Interviewer: How does a small helical binder suit a surface where arginines and aspartates lie side by side among aromatic rings? That is the problem at this site on a C-type lectin domain-containing protein from Biomphalaria.

The target sequence is: MRSVSVALMVIFFVQGEDTERNSSRHSRQVIRERNKRYSTIGIWDVKCHRNEGFVIERQADVKMCLFWGLTRDFKIFSAAKADCEAKGARLGVFKGAEKMTILKRKGASAYRHIWIGLDDIKTEGTFVWHDGTILPPSEYRPLYFAENRPDNINGADCVHYSRDLMLLDDHPCHYTYNHVCEKLIS

The starting minibinder, 69 residues long, is: MTRAERLRAAAEAGRRLLRRVGLDPDSISNDPEDVAIYRQQIADMKQYGKPDYVEIANAYEAILDDQQQ

Designer: It has to match charge and shape patch by patch, here mostly through its second and third helices. Every structure and binding effect I describe is a computational prediction, with no laboratory measurement behind it. Each design makes one swap in the parent sequence, meaning the best so far, and is ranked against it.

Interviewer: What does D34W do, in the binder's second helix?

Designer: Predicted binding is reduced. The aspartate only grazes target R72 and Y111, and with tryptophan the binder cannot be placed reliably. Losing a negative charge near arginine may matter, as may the added bulk.

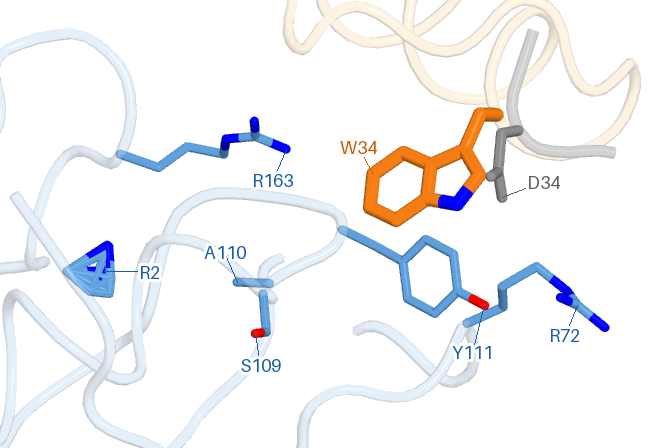
D34W near target R72, Y111 and R163, with the old side chain gray, the new one orange and target residues blue. In every panel, a dashed line is a polar contact in that particular model; only those that persist from model to model count as bonds in the text.

Interviewer: And the smaller hydrophobic option, D34L?

Designer: Predicted binding is much weaker, again without a dependable arrangement of the complex. Since leucine is smaller than tryptophan, bulk alone seems an unlikely explanation.

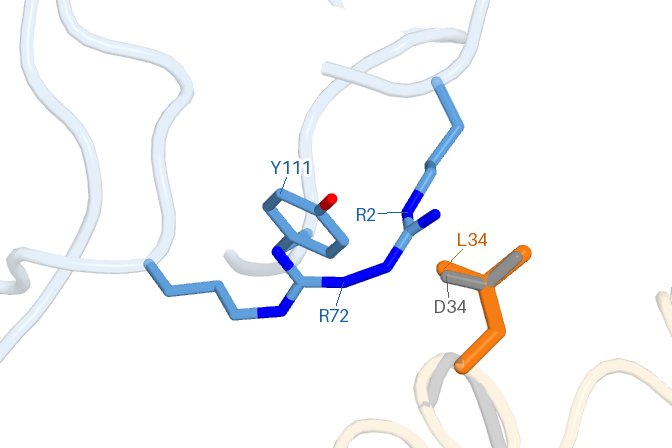
D34L laid onto the parent's pose, near target R72 and Y111.

Interviewer: What about D52G, in the third helix?

Designer: The calculation strongly disfavors it. Glycine removes a salt bridge to target R149 and tends to loosen helices. Either could explain why the binder's position becomes uncertain.

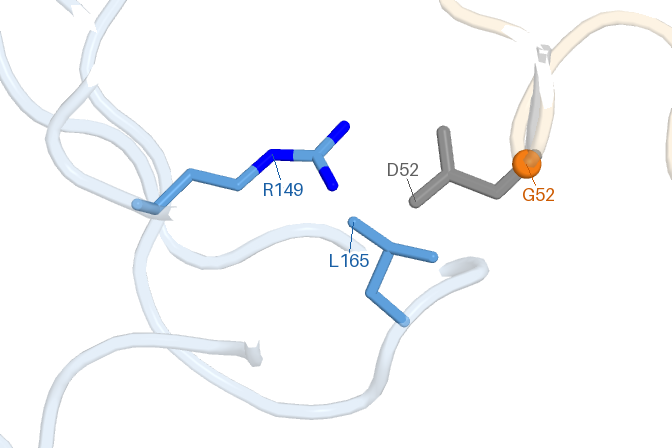
D52G overlaid on the parent's pose, beside target R149 and L165.

Interviewer: How does Q41H fare, in the second helix?

Designer: Predicted binding is greatly improved, and this design becomes the parent sequence. Glutamine rests against target R112 and hydrogen-bonds to H113. Histidine lies against both and hydrogen-bonds to target R112 and D164. Its ring can both donate and accept hydrogen bonds, which may suit a spot between opposite charges. The gain comes despite binder K50 losing contact with target I153.

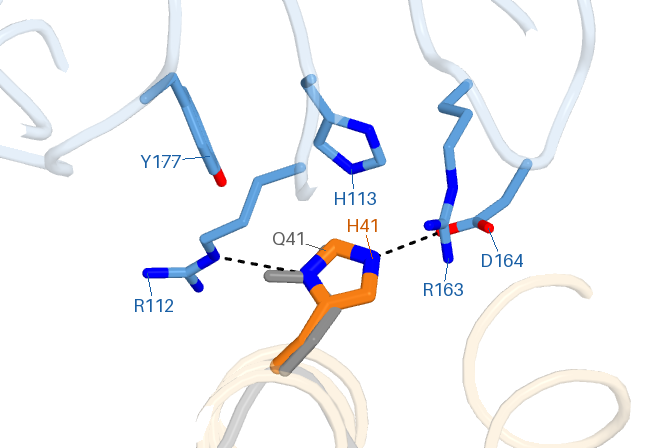
Q41H among target R112, H113, R163 and D164.

Interviewer: With that histidine in place, what does D34M do?

Designer: It is expected to hurt badly. In this parent sequence, binder D34 forms a salt bridge with target R72, which methionine trades for contact with target Y111. All three replacements remove the acid and lose ground, suggesting that charge matters here.

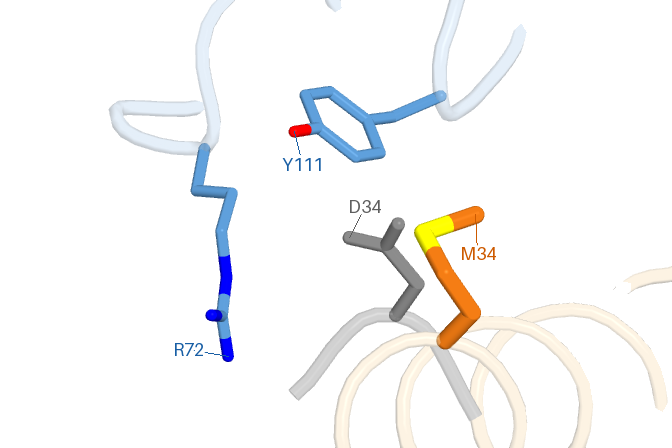
D34M beside target R72 and Y111.

Interviewer: What happens with Y53E, in the third helix?

Designer: Predicted binding is far weaker. The tyrosine nestles against target H113, L165 and D169 and hydrogen-bonds to S162 and D169. Glutamate yields no trustworthy placement, plausibly because it removes the ring and brings negative charge toward target D169.

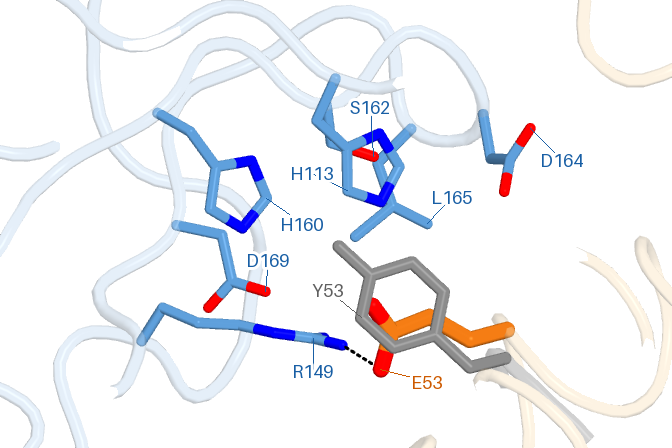
Y53E among target H113, S162, L165 and D169.

Interviewer: And D44P, in the second helix?

Designer: It is predicted to diminish binding sharply. The aspartate pairs with target R112 and leans on Y175, whereas the proline design has no clear docking position. Proline lacks both the charge and the backbone hydrogen that a helix uses, so the cost could be twofold.

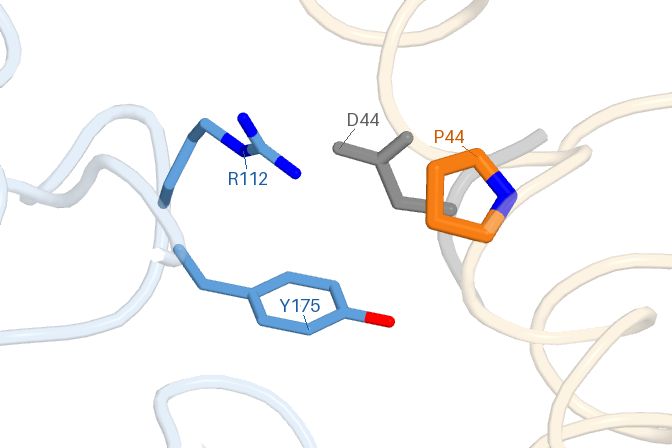
D44P laid onto the parent's pose, with target R112 and Y175.

Interviewer: How does D44G compare with the parent sequence?

Designer: It is also heavily disfavored, and its placement is uncertain. The lost salt bridge to target R112 is a plausible shared cause, but glycine and proline are both poor helix formers, so these swaps cannot separate charge from backbone effects.

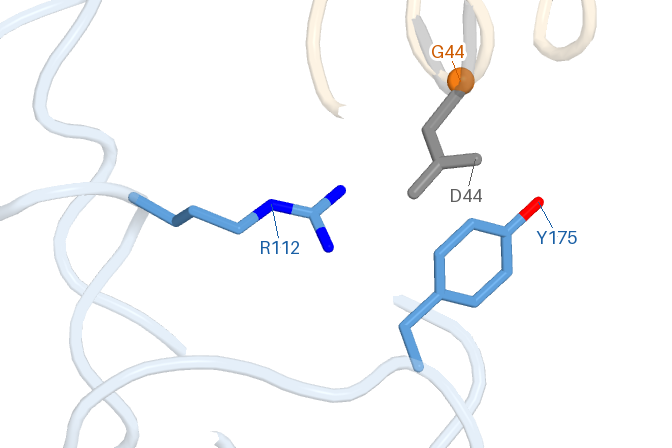
D44G overlaid on the parent's pose, with target R112 and Y175.

Interviewer: What does Y53L give?

Designer: Greatly reduced predicted binding, with no reliable model of the complex. Leucine is hydrophobic but has neither a flat ring nor a hydroxyl for target S162 and D169. Unwanted charge therefore cannot be the whole story at this position.

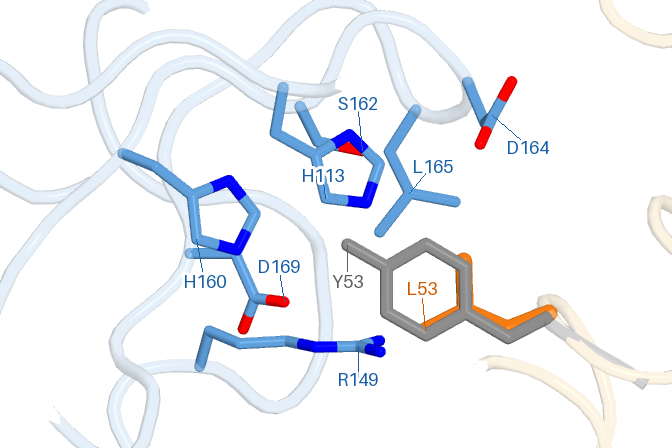
Y53L set on the parent's pose, among target H113, S162, L165 and D169.

Interviewer: D52E lengthens an acid by one carbon. What follows?

Designer: Predicted binding is much weaker. The aspartate pairs with target R149 and, in this parent sequence, also touches L165. Glutamate keeps the charge, yet the binder's position is unresolved. Together with the glycine result, that suggests aspartate's particular reach and shape matter.

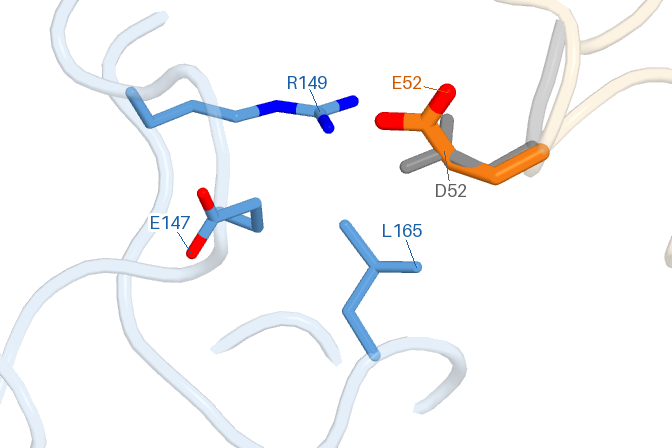
D52E laid onto the parent's pose, near target E147, R149 and L165.

Interviewer: What about H41P?

Designer: The calculation strongly disfavors it and settles on no convincing arrangement. Proline cannot reproduce histidine's hydrogen bonds to target R112 and D164, and it may also distort the second helix.

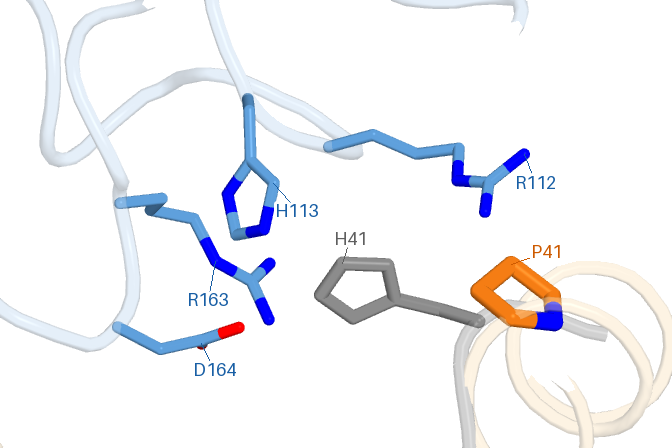
H41P overlaid on the parent's pose, among target R112, H113, R163 and D164.

Interviewer: And G22M, in a binder loop?

Designer: It is expected to hurt considerably. Glycine merely brushes target M166, and the methionine design cannot be positioned with confidence. The contacts do not explain this, though the loop may need glycine's backbone freedom.

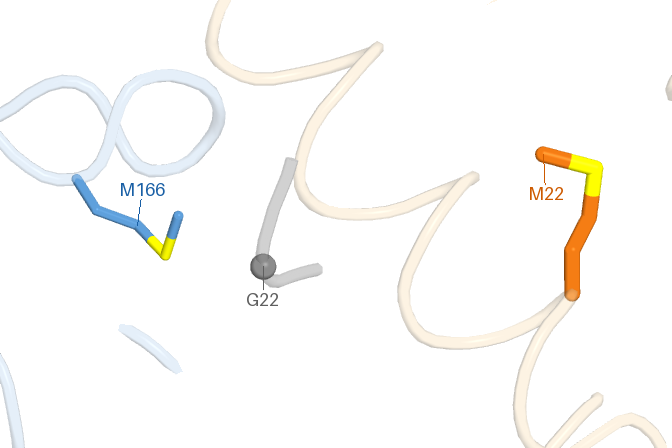
G22M set on the parent's pose, beside target M166.

Interviewer: How does I37W fare, in the second helix?

Designer: Predicted binding is sharply reduced. Isoleucine fits against target R72, F74 and Y111, while tryptophan leaves the docking in doubt. Its large rings probably need more room than this patch offers.

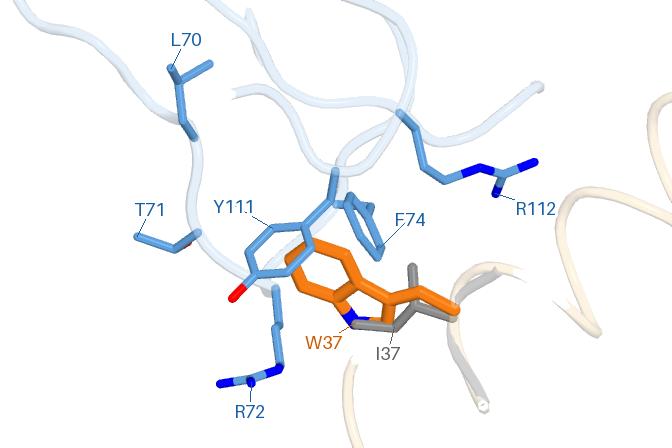
I37W laid onto the parent's pose, near target R72, F74, Y111 and R112.

Interviewer: What does Q47E do, farther along that helix?

Designer: Predicted binding is stronger, so the swap joins Q41H in the parent sequence. Glutamine has no consistent contact with the target, and glutamate only skims target Y175. So faint a contact hardly explains the gain, although the new charge might contribute at longer range.

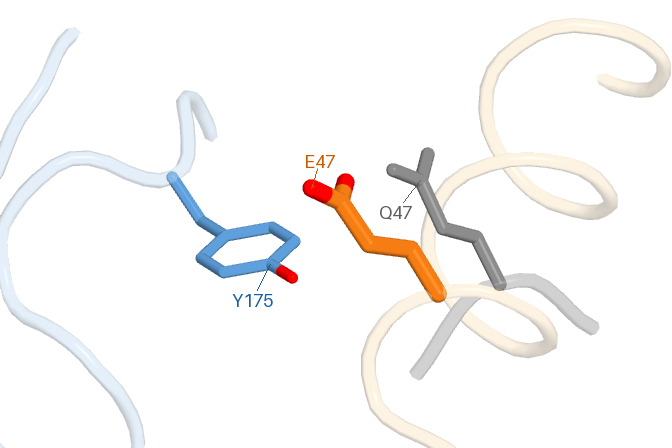
Q47E beside target Y175.

Interviewer: And Y53T on that background?

Designer: It is predicted to diminish binding greatly. Threonine keeps none of tyrosine's steady contacts, and the binder shifts. Binder H41 loses its hydrogen bond and packing with target R112, and binder Y60 loses its hydrogen bond to target D164. Taken with glutamate and leucine, this suggests that tyrosine helps hold the wider interface in position.

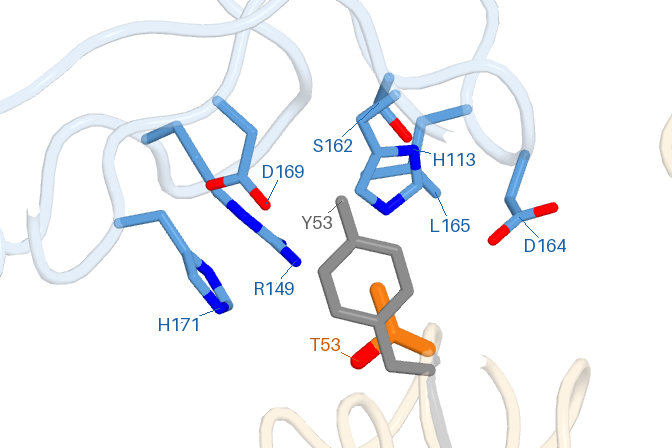
Y53T among target H113, S162, D164, L165 and D169.

Interviewer: What happens with M45H, in the second helix?

Designer: It is predicted to boost binding, and it is carried forward. Methionine simply lies against target D164, whereas histidine hydrogen-bonds to it and rests on target H113. Binder Y53 also gains contact with target D164. A polar ring is plausibly a better neighbor for that acid than a greasy chain.

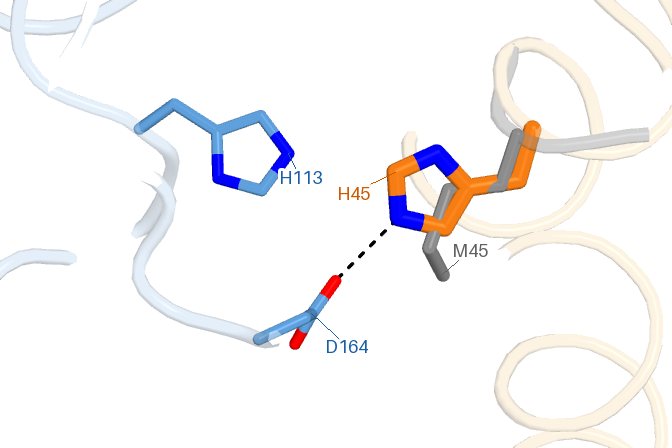
M45H beside target H113 and D164.

Interviewer: Which design ranks best overall?

Designer: The one carrying Q41H, M45H and Q47E. Its predicted binding is far stronger than that of the start, and its interface is modelled with confidence.

Its sequence is: MTRAERLRAAAEAGRRLLRRVGLDPDSISNDPEDVAIYRQHIADHKEYGKPDYVEIANAYEAILDDQQQ

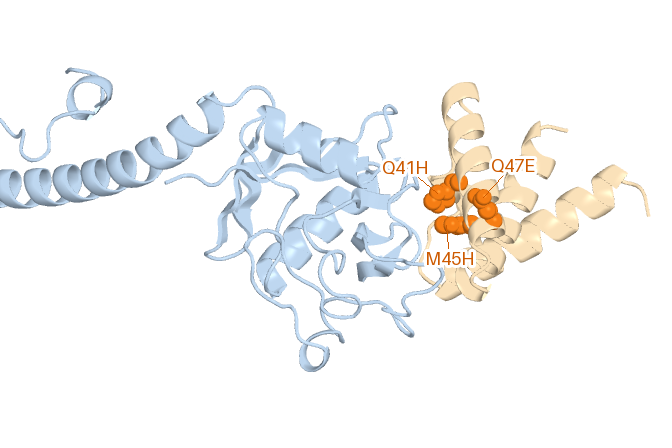
The whole final complex, with the target pale blue, the binder pale orange and side chains that differ from the start as orange spheres.

Interviewer: So what does this target want from a binder?

Designer: The predictions favor acids facing its arginines: binder E33 and D34 at target R72, binder D44 at target R112, and binder D52 at target R149. Around target H113 and D164, they favor rings that can hydrogen-bond, namely histidines at binder positions 41 and 45 and tyrosine at 53, which also reaches target S162 and D169. They prefer isoleucine to tryptophan at binder position 37, and glutamate to glutamine at 47, where the final model shows a hydrogen bond to target Y175. Binder L23, Y38, Y48, K50, I56 and Y60 also contact the target, although no swap tests them or E33.

The predictions argue against trading binder D34 for a hydrophobic residue, lengthening D52, replacing Y53 with smaller side chains, enlarging G22, or putting proline or glycine at helical contact positions. What they favor is a side chain whose charge, reach and hydrogen bonding all match its own patch of the target.